# A Helical Minibinder Against a Bacterial Nucleic Acid Binding Protein

The surface this binder covers runs from the end of a helix into an extended loop, where exposed backbone and hydrophobic side chains lie beside charged ones. It belongs to a bacterial nucleic acid binding protein, or possibly one domain of it. The 63-residue binder meets it with two helices. All structures and binding outcomes here come from computational prediction, and none has been measured.

Target sequence: MIRRIFVVDTNVLVAGVITSRPDAPTARLVDAMLEGRIVYLLSPELLREYEQVLMRPAIARLHGLSSPDIETILTEITANAIWREPLADTKHSAPDAKDSHIWALLANEAQAILITGDKPLIDNPRPGSSVITPASWVDHFD

Starting binder sequence: SEELLEQLLEEMESFDERYERYKERVREALGEDDEEAIQRALDGYRNYMMSKLAELMAKLARQ

Here is the predicted structure of the unmutated complex.
């Protein structure tokens, strides 16, 4: 059986950390990341984005975690990730420049599947790459 | 600060153990046959760990 490799969009990770419902698709996905049940890519830029968004005051008020708690979570996520340091994508551009690092990961691993709930990313996938929602991941891959 | 120094020492002392655990996990996740992908992940994770050490050393030096 071919093992699938994923890229987890920041908003999905953040939603999974915020939600109080353990059965929510984003919560199950974050649990899978922490438990090593999903194979996913991580890059320095994606990790930095996870940290920056989780540290925003408005987001911190929703999850209630301290900075050390966030560092513990991200350390475990990094330890469970397939680490990549991709070169910039020279063939295709993300719909928004802030997502260029996601395109770099997808260019680096052609078989990777992006997990996102972001409509612009769902509607404008990188050519040749697949995009699914967290719910689809739960239904088909967990 | 004492906190930064203890954090740096903890990172240094656990480096080899964390790297070896990561290697086992990556081999399990990717399969033994994809040596180039495994090596890229190992190199990237080592760079990540080295960067974290460098950041801690830089913070300590500014005190």
């Amino acid at each position: 059986m071919i093992r699938r490799i994923f890229v987890v969009d920041t908003n999905v990770l953040v939603a999974g950390v915020i939600t109080s419902r353990p059965d929510a698709p984003t919560a199950r996905l974050v649990d899978a990341m922490l438990e090593g049940r999903i194979v996913y890519l991580l890059s320095p830029e994606l990790l930095r984005e996870y940290e920056q968004v989780l540290m925003r005051p408005a987001i911190a008020r929703l999850h209630g975690l301290s900075s050390p708690d966030i560092e513990t979570i991200l350390t475990e996520i990094t330890a469970n990730a397939i680490w990549r340091e991709p070169l910039a994508d020279t063939k295709h551009s993300a719909p928004d420049a802030k997502d260029s690092h996601i395109w770099a990961l997808l260019a680096n691993e052609a078989q990777a599947i992006l997990i996102t709930g972001d409509k612009p990313l769902i509607d404008n996938p990188r050519p040749g790459s697949s995009v699914i929602t967290p719910a689809s991941w739960v239904d088909h891959f967990d | 600060s004492e906190e930064l120094l203890e954090q740096l020492l903890e990172e240094m002392e656990s480096f080899d153990e964390r790297y070896e655990r990561y290697k086992e996990r990556v081999r399990e996740a990717l399969g033994e046959d994809d040596e180039e992908a495994i090596q890229r992940a190992l190199d990237g994770y080592r760079n990540y760990m080295m960067s974290k050490l460098a950041e801690l050393m830089a913070k300590l030096a500014r005190q």

Each round alters the best design so far and is judged against it.

## The polar edges and the first helix

Round 1 changes arginine 40 to glutamate in the binder's second helix, where the arginine lies near the like charge of the target's Arg84. Predicted affinity decreases sharply, and no reliable bound arrangement emerges. An opposite charge might seem a natural partner for Arg84, but the target's Glu109 is also nearby and may repel an acid.

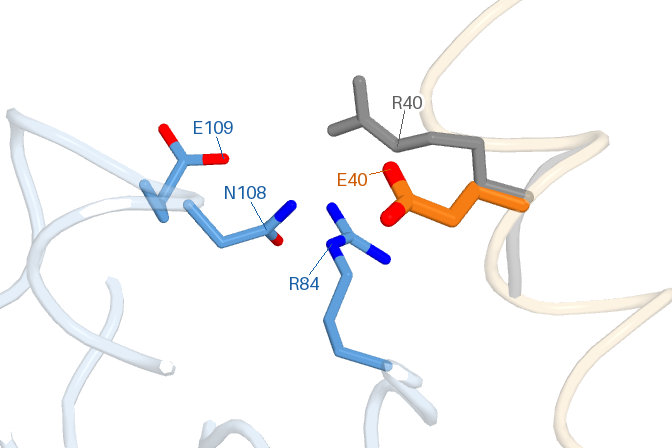
Arginine 40 to glutamate, overlaid on the earlier pose near the target's Arg84, Asn108 and Glu109, with the old side chain gray, the new one orange and target residues blue. Here and below, any dashes link polar atoms that lie close in one sampled model; the discussion ignores those that don't recur across predictions.

Round 2 takes arginine 25 to leucine in the first helix. The arginine hydrogen bonds to the backbone of the target's Ala79 and rests against Ala79 and Asn80. The result is a large decrease in predicted affinity, with the binder's placement uncertain. Leucine cannot donate a side-chain hydrogen bond, which this helix end probably calls for.

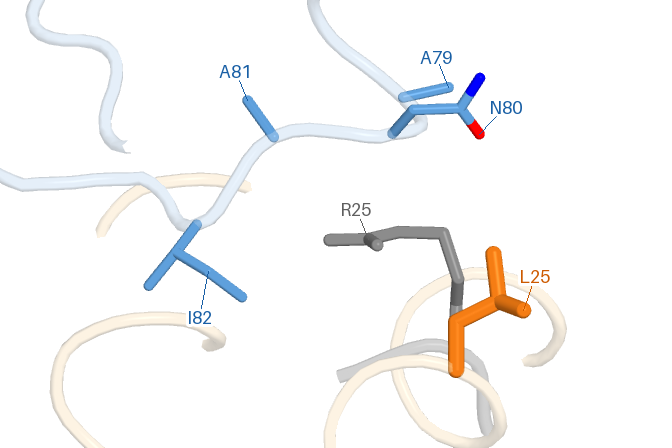
Arginine 25 to leucine, overlaid on the earlier pose beside the target's Ala79, Asn80 and Ile82.

In round 3 the substitution is leucine 9 to arginine, at a first-helix position with no lasting target contact. Predicted affinity increases, and Arg9 is carried forward. It makes no steady contact either, although the backbone of the binder's Ala37 gains a hydrogen bond to the target's Arg84. Any effect is presumably indirect, and the contacts do not explain it.

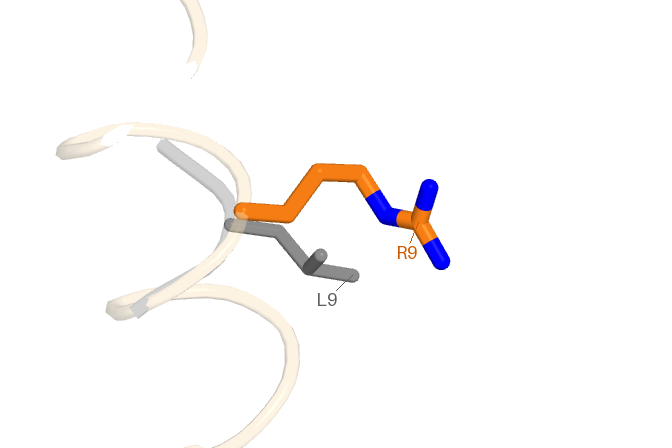
Leucine 9 to arginine, with no target residue close enough to be drawn.

## The hydrophobic patch around the target's Ile82 and Trp83

Round 4 converts valine 26 to arginine. This first-helix valine sits against the target's Ile82. Predicted affinity decreases steeply, and the complex has no dependable geometry. A long, charged side chain is probably hard to accommodate where a small hydrocarbon meets another.

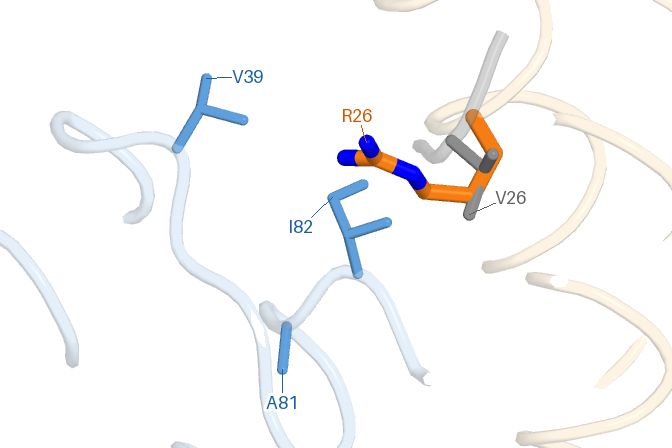
Valine 26 to arginine, overlaid on the earlier pose near the target's Val39, Ala81 and Ile82.

One turn along, round 5 changes leucine 30 to methionine. The leucine also leans on the target's Ile82. A large decrease in predicted affinity follows, without a trustworthy placement. Both side chains are hydrophobic, so the branched shape of leucine may matter as much as its chemistry.

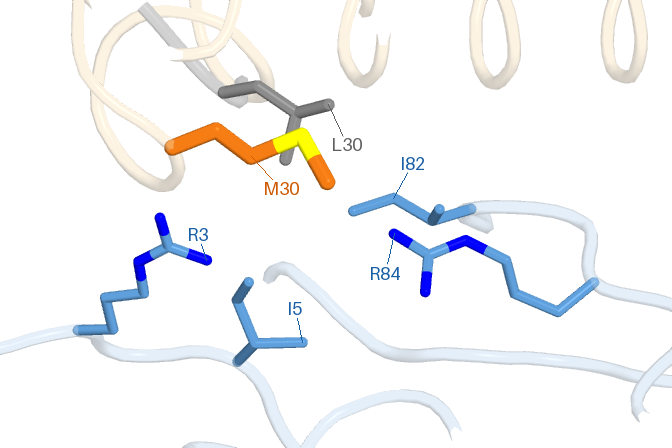
Leucine 30 to methionine near the target's Arg3, Ile5, Ile82 and Arg84.

Round 6 pairs alanine 29 to serine with tyrosine 45 to phenylalanine. The alanine, in the first helix, touches the target's Val39, and the tyrosine, in the second, touches its Thr78. Together they bring a heavy decrease in predicted affinity and leave the binding mode unresolved. Adding a hydroxyl beside a valine could be costly, as could removing the tyrosine's, but the effects cannot be separated.

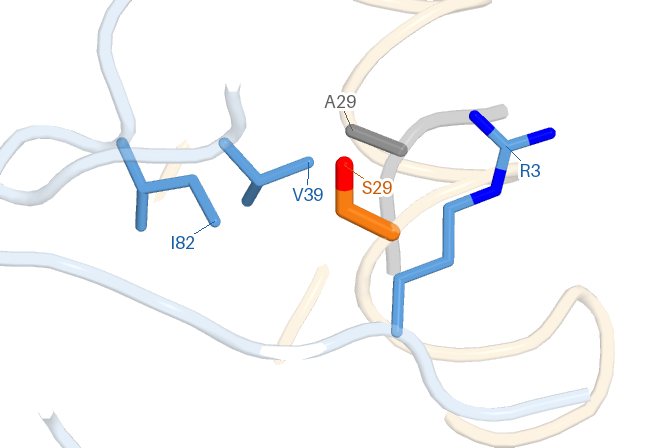
Alanine 29 to serine near the target's Arg3, Val39 and Ile82.

Round 7 turns tyrosine 48 to aspartate in the second helix. The ring lies against the target's Leu47, Thr78 and Trp83. Predicted affinity decreases greatly, and no convincing complex forms in the model. Aspartate likely gives up broad nonpolar contact while bringing a charge to a surface that cannot compensate for it.

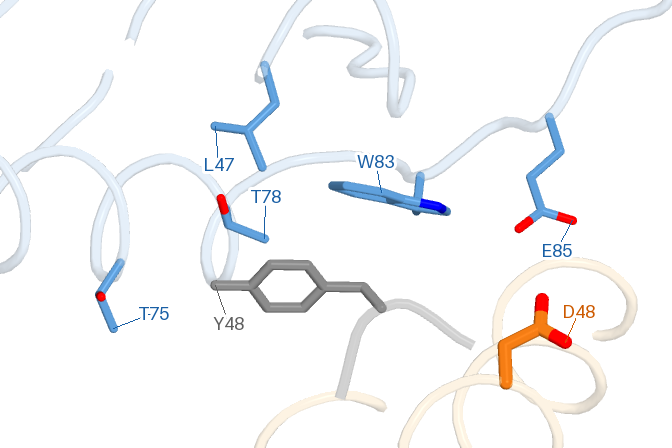
Tyrosine 48 to aspartate, overlaid on the earlier pose among the target's Leu47, Thr78 and Trp83.

## Around the target's Arg84 and the adjoining surface

Round 8 changes alanine 37 to leucine, early in the second helix, where the binder's backbone hydrogen bonds to the target's Arg84. Predicted affinity decreases by a wide margin. The leucine does reach the target's Ile82 and Arg84, but the hydrogen bond disappears, and the binder's Ala29 leaves the target's Val39. The added bulk seems to prop the surfaces apart.

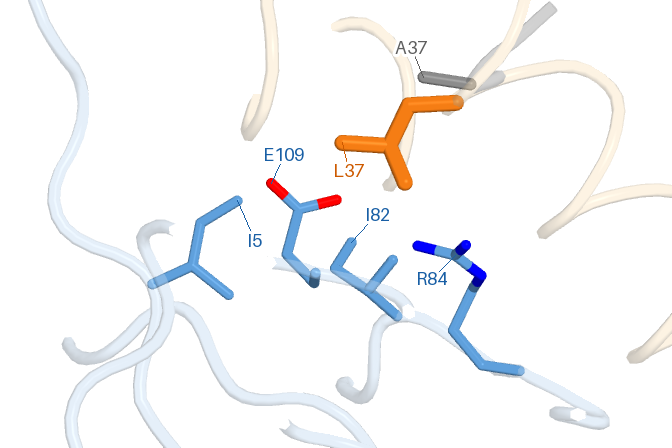
Alanine 37 to leucine near the target's Ile5, Ile82, Arg84 and Glu109.

Round 9 substitutes at the first-helix contact with the target's Ile82, taking leucine 30 to tryptophan. Here predicted affinity decreases sharply, and the binder finds no well-defined position. The broad, rigid indole may not fit the space that leucine occupies.

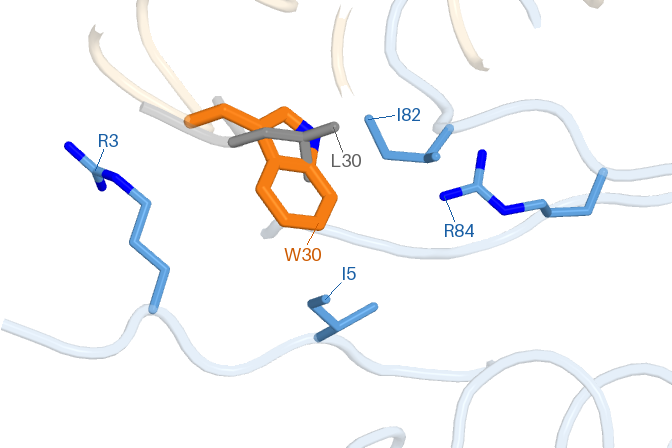
Leucine 30 to tryptophan near the target's Arg3, Ile5, Ile82 and Arg84.

Round 10 is arginine 40 to leucine. In the best design so far, this arginine lies against the target's Arg84 despite their like charges, and forms a salt bridge with its Glu109. The decrease in predicted affinity is large. Leucine holds no steady contact, and the backbone bond from the binder's Ala37 to Arg84 is lost. Taken with the glutamate variant, this suggests that arginine's reach and positive charge outweigh any repulsion.

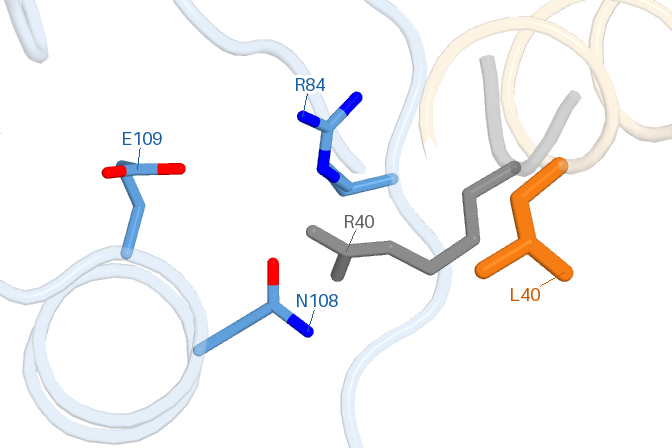
Arginine 40 to leucine near the target's Arg84, Asn108 and Glu109.

Round 11 changes leucine 30 to tyrosine, again where the binder meets the target's Ile82. Predicted affinity decreases severely, with no credible docking. Since methionine, tryptophan and tyrosine all fare alike, the site appears to prefer a compact, branched hydrocarbon.

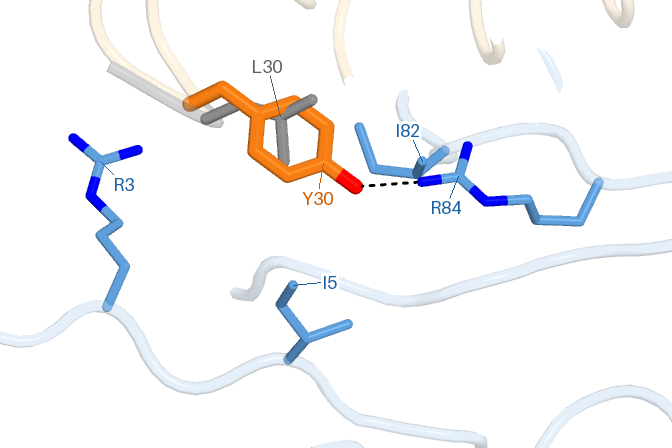
Leucine 30 to tyrosine near the target's Arg3, Ile5, Ile82 and Arg84.

## The target's helix end and loop backbone

Round 12 takes arginine 25 to asparagine. The arginine at this stage hydrogen bonds to the target's Asn80. A steep decrease in predicted affinity results, and the bound arrangement is uncertain. Asparagine can donate hydrogen bonds, but like leucine it is shorter and uncharged, so length or charge is probably needed too.

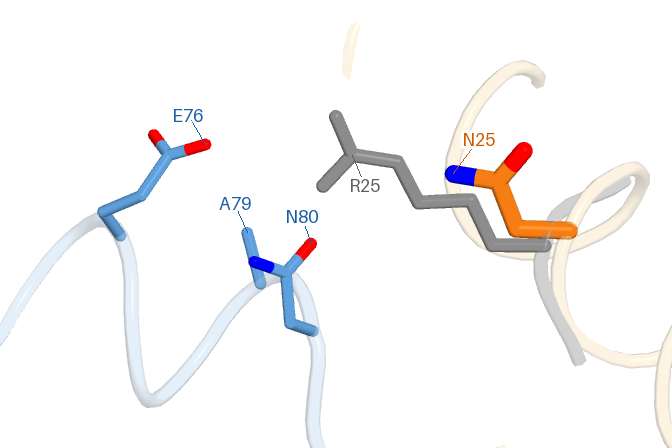
Arginine 25 to asparagine, overlaid on the earlier pose near the target's Glu76, Ala79 and Asn80.

Round 13 combines alanine 41 to glycine and glycine 44 to alanine in the second helix. The alanine grazes the target's Ile82, Trp83 and Arg84, while the glycine's backbone hydrogen bonds to Trp83. Predicted affinity decreases greatly, and the model settles on no reliable complex. A glycine at 41 may loosen the helix, or a methyl at 44 may obstruct close approach; the pair does not reveal which.

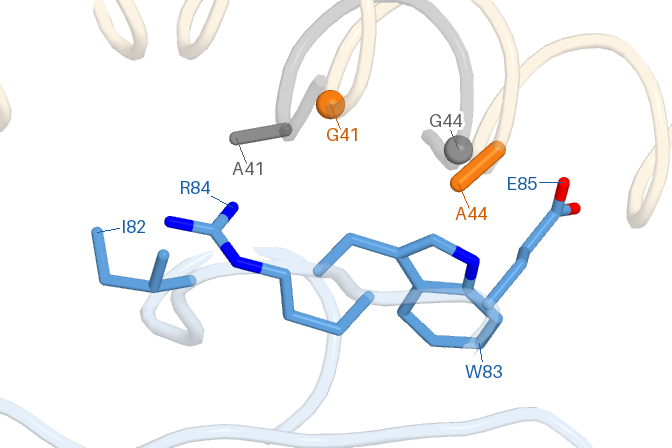
Alanine 41 to glycine and glycine 44 to alanine, overlaid on the earlier pose along the target's Ile82, Trp83, Arg84 and Glu85.

## The flanks of the hydrophobic patch

Round 14 joins alanine 29 to isoleucine with glutamate 36 to alanine. The alanine touches the target's Val39, and the second-helix glutamate has no stable contact. Predicted affinity increases, and both substitutions are kept.

Ile29 spans the target's Val39 and Ile82, Ala36 stays out of contact, and the binder's Tyr22 and Tyr45 settle against the target's Trp83. In exchange, the binder's Val26 leaves the target's Ile82, and both the Ala37 backbone bond and the Arg40 salt bridge lapse. Fuller hydrophobic packing is a plausible reason for the gain, though neither substitution is tested alone.

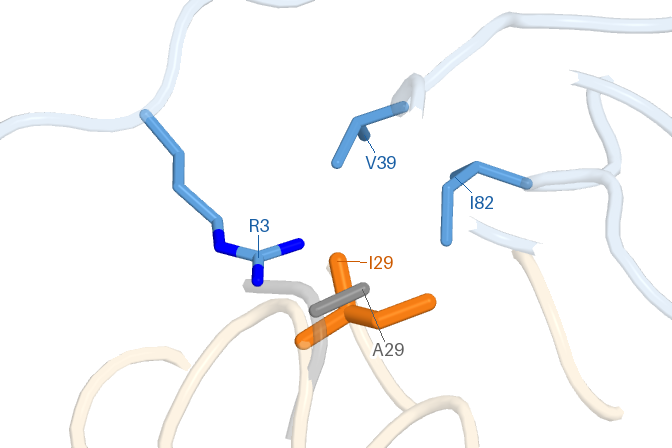
Alanine 29 to isoleucine near the target's Arg3, Val39 and Ile82.

Round 15 changes lysine 52 to asparagine, farther along the second helix, where the lysine forms a salt bridge with the target's Glu71. Predicted affinity decreases sharply. Asparagine has no lasting partner, and the binder's Tyr22 and Tyr45 lose their packing on the target's Trp83, although its Gly44 regains a backbone bond there. The salt bridge may anchor this end of the helix and so help align the rest.

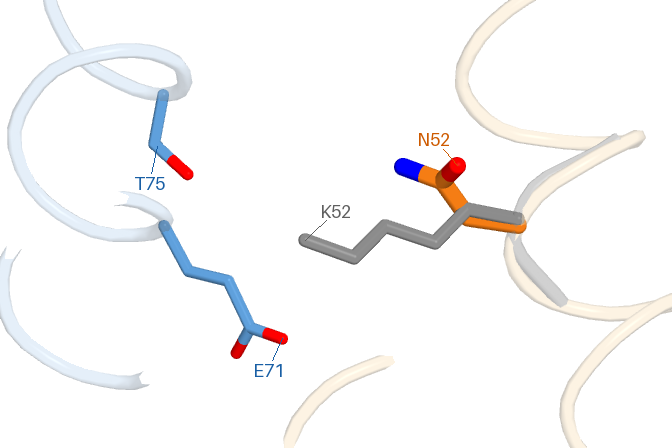
Lysine 52 to asparagine near the target's Glu71 and Thr75.

## The second helix along the target's loop

In round 16 the substitution is alanine 37 to serine. The alanine now only brushes the target's Arg84. Predicted affinity increases, and Ser37 joins the best design so far. It hydrogen bonds to Arg84 through both backbone and side chain, and the binder's Arg40 recovers its salt bridge with the target's Glu109. Unlike leucine, serine seems small enough to allow close approach while offering a polar partner.

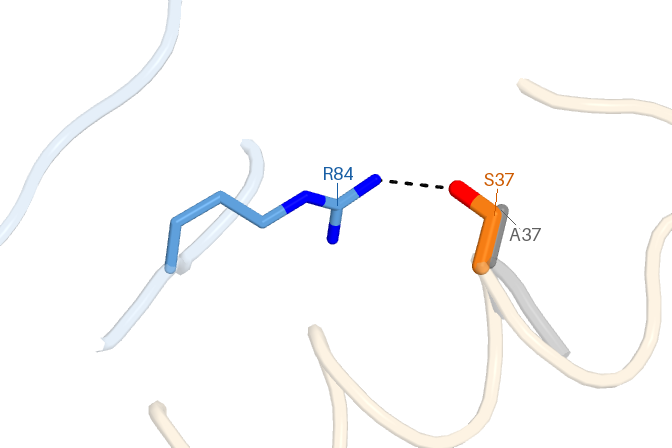
Alanine 37 to serine beside the target's Arg84.

Round 17 takes alanine 41 to valine, where the methyl lightly touches the target's Ile82, Trp83 and Arg84. Predicted affinity decreases. Valine packs against Ile82 and Trp83, the binder's Gly44 bonds to Trp83, and its Tyr45 gains contact with the target's Thr78 and Ala79. However, the binder's Ser37 loses its bonds to Arg84, and its Tyr22 no longer packs against Trp83. The larger side chain apparently shifts the helix at a net cost.

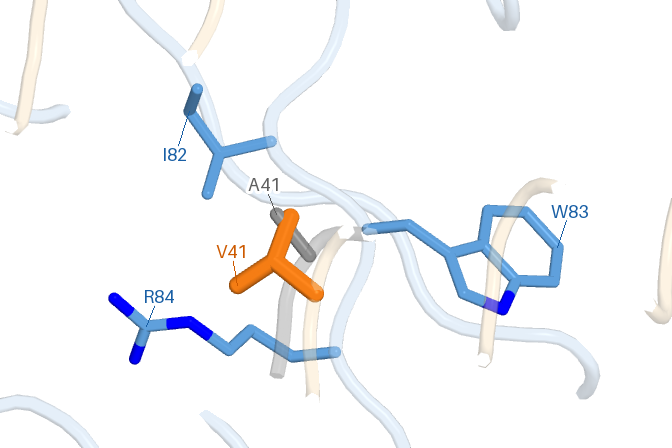
Alanine 41 to valine against the target's Ile82, Trp83 and Arg84.

Round 18 changes asparagine 47 to proline. The asparagine rests on the target's Glu85 and hydrogen bonds to it. A large decrease in predicted affinity follows. Proline makes no steady contact, and the binder's Gly44, Tyr45 and Tyr22 rearrange much as in the previous round. Proline has no hydrogen bond donor, so it probably both forfeits the polar contact and distorts the helix.

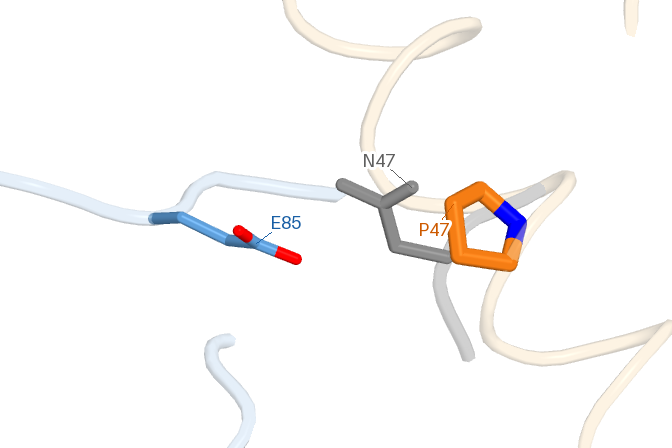
Asparagine 47 to proline beside the target's Glu85.

## The assembled interface

The best design overall comes from round 16 and carries leucine 9 to arginine, alanine 29 to isoleucine, glutamate 36 to alanine and alanine 37 to serine. Its predicted affinity is far higher than that of the start, and its interface is modelled with confidence.

Final binder sequence: SEELLEQLREEMESFDERYERYKERVREILGEDDEASIQRALDGYRNYMMSKLAELMAKLARQ

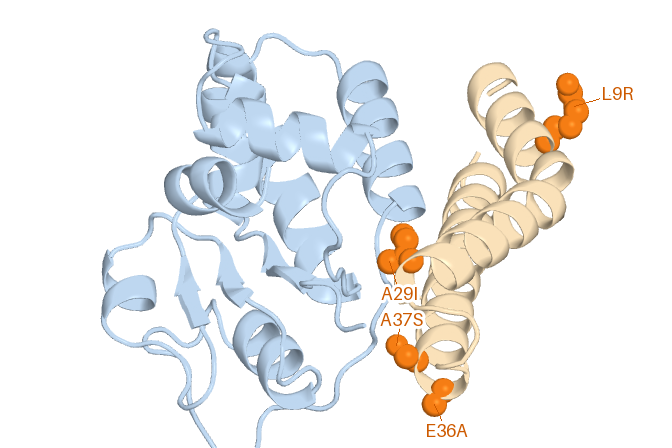
The final complex, with the target pale blue, the binder pale orange and the side chains that differ from the start as orange spheres.

## What the target wants from a binder

The predictions favor a closely fitted hydrophobic center. The binder's Ile29 and Leu30 cover the target's Ile82, with Ile29 also reaching Val39. The binder's Tyr22, Tyr45 and Tyr48 gather around the target's Trp83. Tyr22 also hydrogen bonds to the loop backbone, and Tyr48 extends to the target's Leu47 and Thr78. Of these tyrosines, only Tyr48 is tested alone.

Around that center, the predictions favor long, positive side chains at binder positions 25, 40 and 52, facing the target's Asn80, Glu109 and Glu71 respectively. They also favor a small hydroxyl at 37 for the target's Arg84, an amide at 47 for its Glu85, and alanine at 41. Arg9 helps for reasons the contacts leave unclear.

The changes to avoid, by these predictions, are charge at binder positions 26 and 48, methionine or aromatic rings at 30, added hydrophobic bulk at 37 or 41, proline at 47, and shorter side chains without positive charge at 25, 40 and 52. New packing is not favored when it displaces the hydrogen bonds to the target's Arg84.